Engineer: The target is the 4-fold beta flower domain-containing protein from Methanococcus maripaludis.

Target sequence: MVIKLVDSEGNFYAYIDNESDNTIYLYSGEAVAYLEDNDIYGFNGKHLGWFENGVVWDHDGCKVGFSNEKTPSCKLEPVKGLKELKPLKAFKEFRPFKPLKSYSFSEISLSKFLIDGIK

Starting binder sequence: SAEERRRYEEVARDLAPAMRRLEARYGRRLTEGQQERVSDVFDDALMRLSARGEYSPEDIRRVVREARRIVQ

Here is the predicted structure of the unmutated complex.
């Protein structure tokens, strides 16, 4: 039903709700991004990156976050808050050319990755 | 390829201002379905024009006219 996202330190930070138009929610309940196919967009219209094969990829092809089944150890999952109303979507940016995937971790955290989609 | 990437990015750079102007004029008044169809028009144009190798300002205007039919 949902795909739970963890950062590189194993913290549960967000989840993807397939039954809510593939919306990405923080555990607070705030809607911060959404998926279209493998593309991650902020509600401000910015293309943030990709979600493929259980991995969140940034624009440099670096790993930012993971589905919890891809993470061998995770910290305690928080209780989900009530989902807030989704913002109106801005027009989407054109998708950038996908980079070659790296096995390197991104220098940005999953939380900073998602914040770019809010402003 | 690097050449394909450069063409794609060039076309995107030329289309983006037109898309943003249309968003500024109509975006608050569109249904979710209309917004999706407008997005599809621009995405399809980006792929089509980048595949051609060359395009003109008239090609951009044609894309805008197609998008406007959705919002009107």
């Amino acid at each position: 039903m949902v795909i739970k996202l963890v950062d590189s330190e194993g913290n549960f930070y967000a989840y993807i709700d397939n039954e809510s138009d593939n919306t990405i929610y923080l555990y607070s309940g705030e809607a911060v991004a959404y998926l279209e196919d493998n593309d991650i967009y902020g509600f401000n219209g910015k293309h943030l990156g990709w979600f493929e094969n259980g991995v969140v990829w940034d624009h440099d092809g670096c790993k930012v976050g993971f589905s919890n089944e891809k993470t061998p150890s995770c910290k305690l999952e928080p209780v989900k808050g009530l989902k807030e109303l989704k913002p109106l979507k801005a027009f989407k940016e054109f998708r950038p050319f996908k980079p070659l995937k790296s096995y390197s971790f991104s220098e940005i955290s999953l939380s900073k990755f998602l914040i770019d989609g809010i402003k | 390829s690097a050449e394909e990437r450069r063409r794609y990015e060039e076309v995107a750079r030329d289309l983006a201002p037109a898309m943003r102007r249309l968003e500024a004029r109509y975006g608050r008044r569109l249904t979710e379905g209309q917004q999706e169809r407008v997005s599809d028009v621009f995405d399809d144009a980006l792929m089509r024009l980048s595949a051609r190798g060359e395009y003109s300002p008239e090609d951009i205007r044609r894309v805008v006219r197609e998008a406007r039919r959705i919002v009107q």

Analyst: All structures and effects on binding here are computed predictions, with no measurement behind them.

Engineer: What happens with Ala16 to Ile in the binder's helix 1 and Glu32 to His in helix 2?

Analyst: The predicted effect is negative, so the starting design remains the current lead. In it, Ala16 rests against target Phe94, and Glu32 just grazes target Lys89. Isoleucine may crowd the phenylalanine, while histidine gives up a negative charge near the lysine. The variant has no reliable pose, so both explanations are inferences.

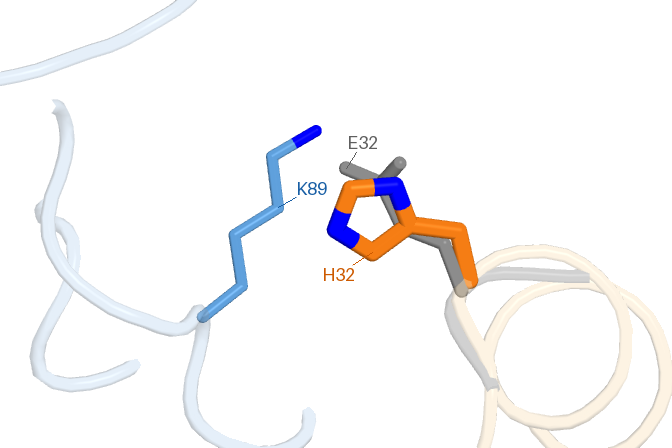
Glu32 to His near target Lys89, overlaid on the starting pose, with the old side chain gray, the new one orange and target residues blue. These views use one predicted model apiece and draw its polar contacts as dashes; the description keeps to bonds found in a majority of the models.

Engineer: And if Ala16 to Ile comes with Arg20 to Val, a turn along helix 1?

Analyst: That variant also scores below the current lead. Arg20 donates a hydrogen bond to the backbone of target Phe91, which a valine side chain cannot do. The new contacts are uncertain, and although both variants share Ile16, neither isolates it.

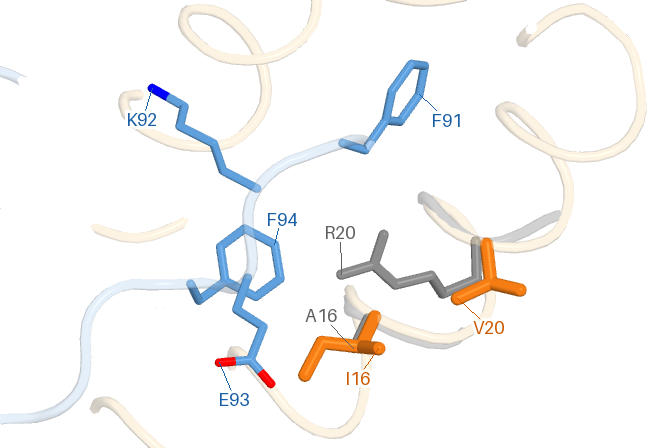
Arg20 to Val and Ala16 to Ile, overlaid on the starting pose beside target Phe91 through Phe94.

Engineer: How about Arg20 to Glu, Glu32 to Arg and Phe42 to Tyr?

Analyst: The combination is computed to be unfavorable. It reverses two charges and removes the donor to target Phe91. Phe42, in helix 2, lies against target Phe94, where tyrosine's hydroxyl might lack a partner, but no dependable structure emerges to check that.

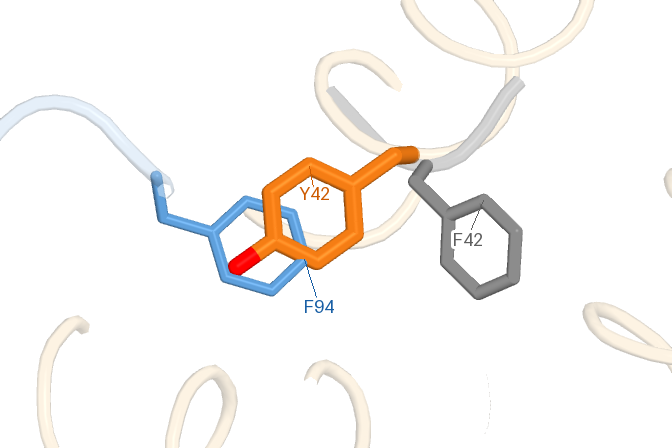
Phe42 to Tyr beside target Phe94, overlaid on the starting pose.

Engineer: What of Ala12 to Leu in helix 1, with Gln35 to Phe and Ser39 to Ile in helix 2?

Analyst: This is expected to be a weaker binder than the current lead. Ala12 meets target Phe94, Ser39 brushes target Lys92, and Gln35 hydrogen-bonds to the backbone of target Lys89 and Ala90 while touching Phe91. The replacements cannot be placed with confidence. All are larger and nonpolar, so crowding and the loss of glutamine's amide are plausible costs.

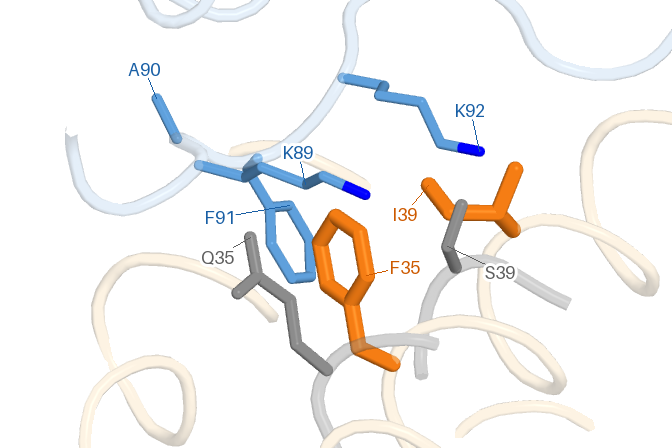
Gln35 to Phe and Ser39 to Ile with target Lys89 through Lys92.

Engineer: Suppose the edits are Arg20 to Ala, Phe42 to Gly and Leu46 to Phe.

Analyst: They are predicted to destabilize the complex. Phe42 and Leu46 sit a turn apart on helix 2, both against target Phe94. A ring at 46 may not fill the space left at 42, and glycine tends to loosen a helix. Arg20's bond to target Phe91 goes too. How this variant would dock is unclear.

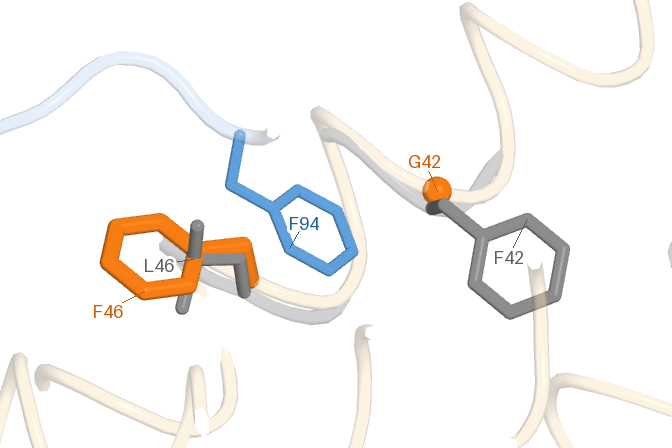
Leu46 to Phe and Phe42 to Gly around target Phe94, overlaid on the starting pose.

Engineer: What do Glu4 to Trp and Ala16 to Phe do in helix 1?

Analyst: Their predicted effect is negative. Glu4 only skims target Phe97, while Ala16 sits against target Phe94. Aromatic rings can pair well with phenylalanine when there is room, but these yield no trustworthy pose. Bulk at 16 may again be a problem.

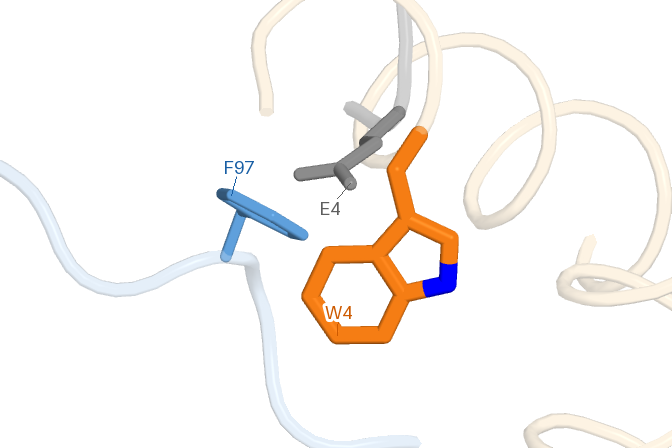
Glu4 to Trp near target Phe97, overlaid on the starting pose.

Engineer: How about Met19 to Lys in helix 1, with Ser39 to Glu and Asp43 to Gln in helix 2?

Analyst: This variant is expected to be a far stronger binder, and it becomes the current lead with all three edits. Lys19 keeps methionine's contact with target Phe94 and adds a hydrogen bond to the backbone of target Lys92, as suits a long hydrocarbon stem with a polar tip. Where Ser39 hardly reached Lys92, Glu39 forms a salt bridge with it, bonds to its backbone, and lies against both it and target Phe91. Asp43 only grazed Phe94, whereas Gln43 rests on target Arg95 and bonds to its backbone.

Elsewhere, binder Glu4 settles against target Phe97 and binder Tyr8 against target Pro96. Binder Ala12 loses its contact with Phe94, and Arg20 and Glu23 lose their bonds to Phe91. Long polar side chains appear to suit this loop's available backbone, though no single edit can take the credit.

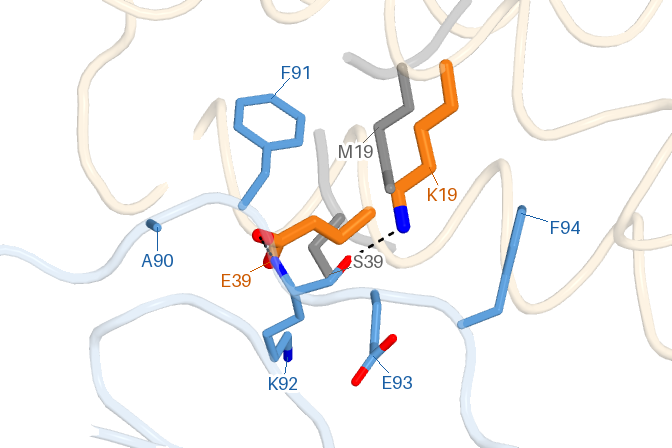
Met19 to Lys and Ser39 to Glu with target Ala90 through Phe94.

Engineer: From that lead, what follows from Glu23 to Leu and Glu39 to Arg?

Analyst: The pair is computed to be highly unfavorable. Glu23, in helix 1, lies against target Phe91, and Glu39 pairs with target Lys92. Arginine would put a positive charge beside that lysine, probably turning attraction into repulsion. The new arrangement is unresolved, and Leu23 may contribute as well.

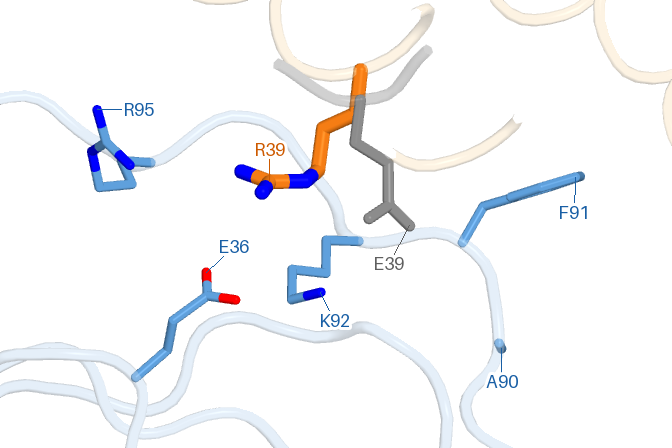
Glu39 to Arg with target Glu36, Ala90, Phe91, Lys92 and Arg95.

Engineer: And Arg5 to Gln, Glu23 to Ser and Gln43 to Asn?

Analyst: That scores far below the current lead. Arg5, early in helix 1, leans on target Phe97, Glu23 on target Phe91, and Gln43 on target Arg95. Each replacement is shorter, so lost reach is a reasonable guess in the absence of a reliable pose. Asparagine keeps the amide but may fall short of Arg95's backbone.

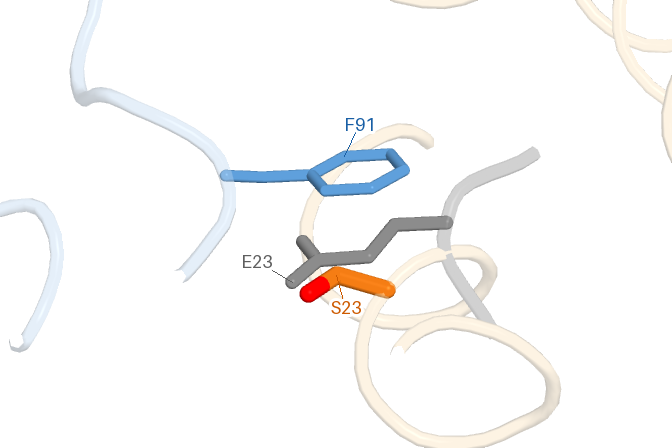
Glu23 to Ser beside target Phe91.

Engineer: What about Glu4 to Ala, with Gly33 to Ala and Ala45 to Gly in helix 2?

Analyst: The predicted effect is about neutral, and the edits are not kept. Ala4 retains little of the contact with target Phe97, while positions 33 and 45 have no lasting target contact before or after. Binder Ala12 regains target Phe94, Glu23 regains its bond to target Phe91, and binder Glu36 no longer sits close to the like-charged target Glu36. Against that, binder Tyr8 loses its packing with target Pro96, as does Glu39 with Phe91. These shifts may cancel.

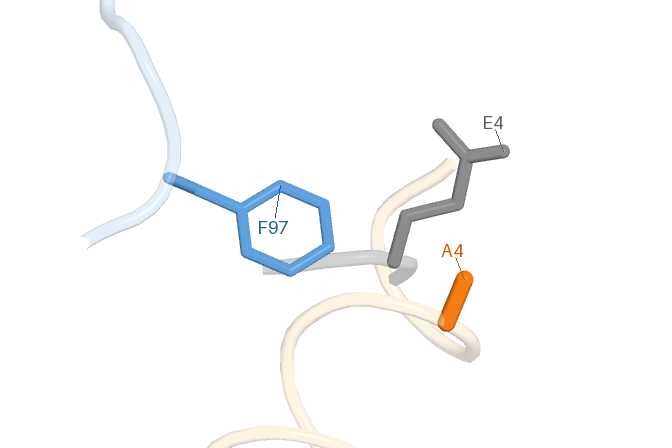
Glu4 to Ala beside target Phe97.

Engineer: How do Glu4 to Gln and Glu23 to Tyr fare?

Analyst: They are predicted to destabilize the complex severely. The glutamates touch target Phe97 and Phe91 respectively, and their replacements have no clear placement. Since position 4 tolerates alanine in the previous variant, suspicion falls more on Tyr23, whose ring may not fit beside Phe91.

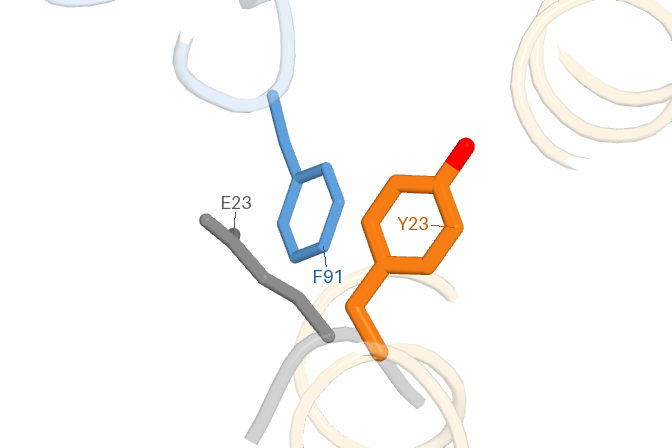
Glu23 to Tyr beside target Phe91.

Engineer: What if Glu23 to Tyr comes with Tyr8 to Asn instead?

Analyst: A much weaker binder is expected. Tyr8, in helix 1, lies against target Pro96 and Phe97 and hydrogen-bonds to the backbone of target Arg95. Asparagine has neither that surface nor that reach. Still, with Tyr23 present again and the docking uncertain, its own cost cannot be separated out.

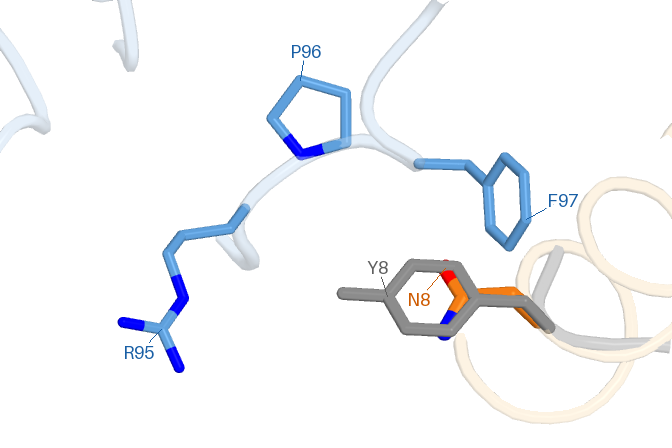
Tyr8 to Asn with target Arg95, Pro96 and Phe97, overlaid on the current lead's pose.

Engineer: What comes of Glu32 to Thr, Phe42 to His and Leu46 to Gln, all in helix 2?

Analyst: The variant scores below the current lead. There Glu32 forms a salt bridge with target Lys89, whereas Thr32 makes no persistent contact. His42 and Gln46 still touch target Phe94, but these polar groups probably suit its ring less well than phenylalanine and leucine do. Binder Gln35 also loses its bond to target Ala90. Restoring binder Ala12's contact with Phe94 and separating the two chains' Glu36 residues does not make up the difference.

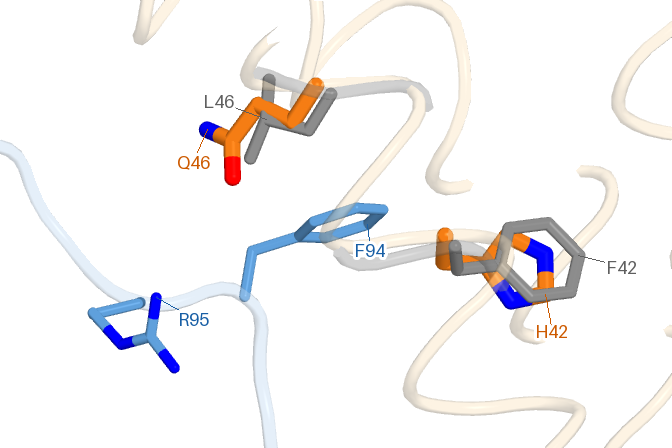
Leu46 to Gln and Phe42 to His with target Phe94 and Arg95.

Engineer: And in helix 1, Tyr8 to Phe, Leu15 to Ile and Ala16 to Phe?

Analyst: The predicted effect is strongly negative. Phe8 lacks the hydroxyl that bonds to target Arg95. Leu15 presses against target Phe94, which Ala16 now only brushes, so different branching at 15 and a large ring at 16 could distort that site. No credible pose is available to distinguish these causes.

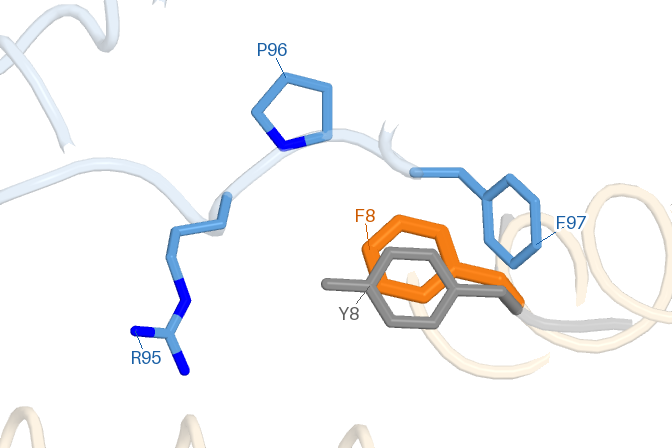
Tyr8 to Phe with target Arg95, Pro96 and Phe97, overlaid on the current lead's pose.

Engineer: How about Leu15 to Val, Gln35 to Leu and Phe42 to Ile?

Analyst: Together they are computed to be very unfavorable. Leu15 and Phe42 both contact target Phe94, and smaller side chains may leave gaps around it. Leucine is close to glutamine in size but cannot make its hydrogen bonds to target Lys89 and Ala90. This reasoning rests on the old contacts, as the new ones are undetermined.

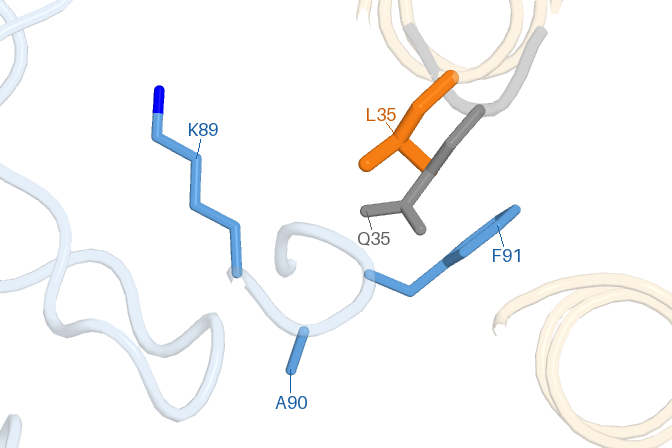
Gln35 to Leu with target Lys89, Ala90 and Phe91.

Engineer: What is the result of Glu23 to Asn with Phe42 to Tyr?

Analyst: It scores far below the current lead, with no well-defined binding geometry. Asparagine may cover less of target Phe91 than glutamate does, and tyrosine adds a polar group to the ring beside target Phe94. Tyr42 also appears in an earlier unfavorable variant, though never alone.

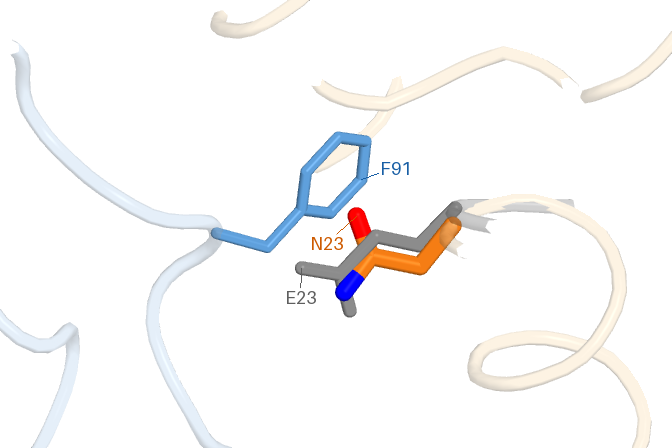
Glu23 to Asn beside target Phe91, overlaid on the current lead's pose.

Engineer: And Arg5 to Tyr with Ala16 to Val?

Analyst: These are predicted to destabilize the complex greatly. Arg5 rests on target Phe97, and the structure is too uncertain to say whether tyrosine could do likewise. Valine adds bulk near target Phe94 and favors a helix less than alanine does, either of which might matter.

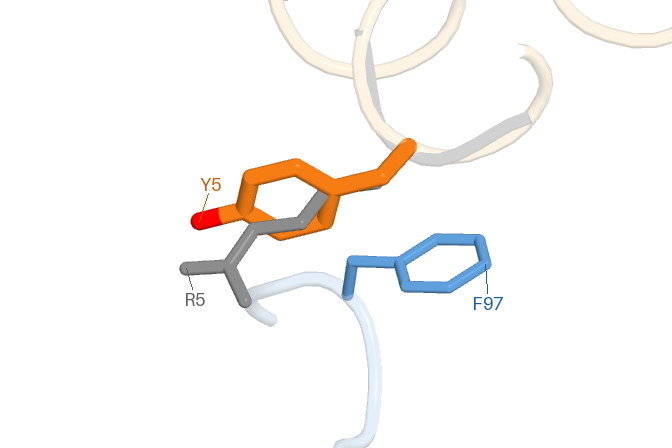
Arg5 to Tyr beside target Phe97, overlaid on the current lead's pose.

Engineer: What about Ser1 to Thr at the binder's N-terminus, with Arg5 to His and Glu39 to Asp?

Analyst: That variant is expected to be a far weaker binder. Ser1 scarcely meets target Phe97, while Arg5 lies against it. Aspartate keeps Glu39's charge but is a methylene shorter, perhaps too short to engage both the side chain and backbone of target Lys92. Without a settled pose, His5 remains a suspect too.

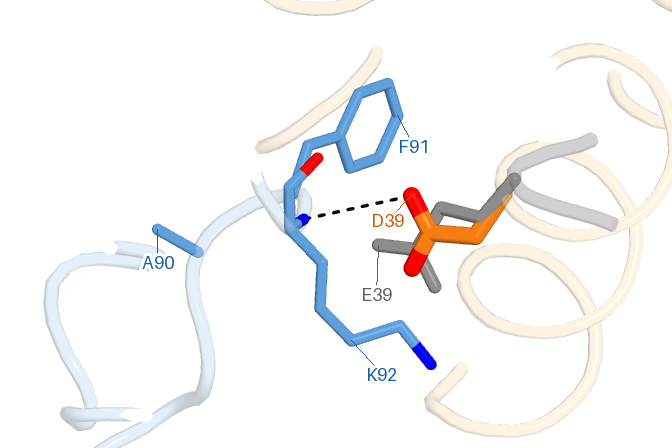
Glu39 to Asp with target Ala90, Phe91 and Lys92.

Engineer: How do Glu10 to Ala and Leu22 to Phe, both in helix 1, fare?

Analyst: Their predicted effect is strongly positive, and the variant becomes the current lead. Neither position holds a steady target contact immediately before or after the edits, although Leu22 touches target Phe91 in the starting design. The contacts therefore do not explain the gain. Alanine may steady the helix and phenylalanine may improve the binder's internal packing, but that is conjecture.

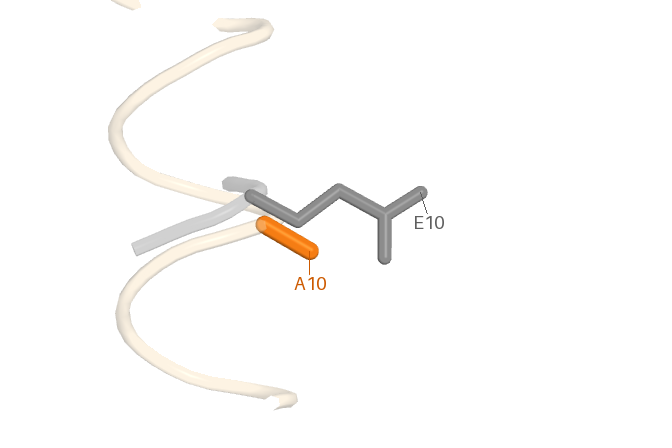
Glu10 to Ala, with no target residue near enough to be drawn.

Engineer: Which design is best overall?

Analyst: The one carrying Glu10 to Ala, Met19 to Lys, Leu22 to Phe, Ser39 to Glu and Asp43 to Gln. It scores far above the start, and its interface is predicted with confidence.

Final binder sequence: SAEERRRYEAVARDLAPAKRRFEARYGRRLTEGQQERVEDVFQDALMRLSARGEYSPEDIRRVVREARRIVQ

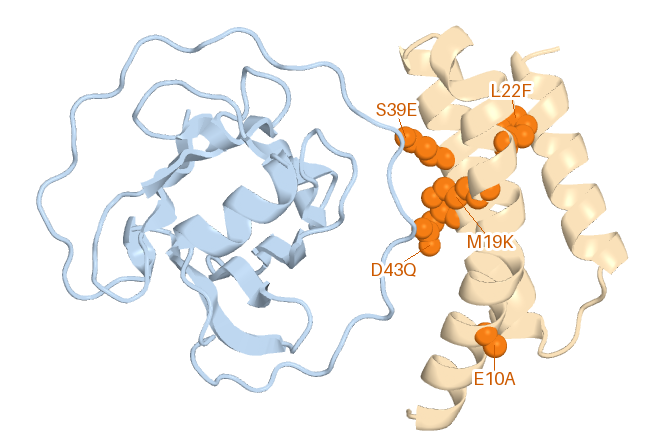
The whole final complex, with the target pale blue, the binder pale orange and side chains that differ from the start as orange spheres.

Engineer: What does this target want from a binder?

Analyst: The predictions favor covering the aromatic rings of the target loop from Lys89 to Phe97 while hydrogen-bonding to its backbone. Target Phe94 takes hydrophobic packing from binder Leu15, Phe42 and Leu46, helped by Lys19. Target Phe91 is met by binder Glu23, Leu30, Gln35, Val38 and Glu39, and target Phe97 by binder Glu4, Arg5 and Tyr8.

For the backbone, they favor long binder side chains with polar tips: Gln35 for target Lys89 and Ala90, Lys19 and Glu39 for target Lys92, and Tyr8 and Gln43 for target Arg95. Glu39 also complements Lys92's charge. Binder Ala10 and Phe22 are favored as a pair, without steady target contact.

The predictions argue against enlarging binder Ala16, replacing Arg5, Tyr8 or Glu23, making position 35 nonpolar, shortening Glu39 or reversing its charge, and making positions 15, 42 and 46 a smaller or more polar patch. Each caution comes from combined edits, so the cost of any one remains an inference.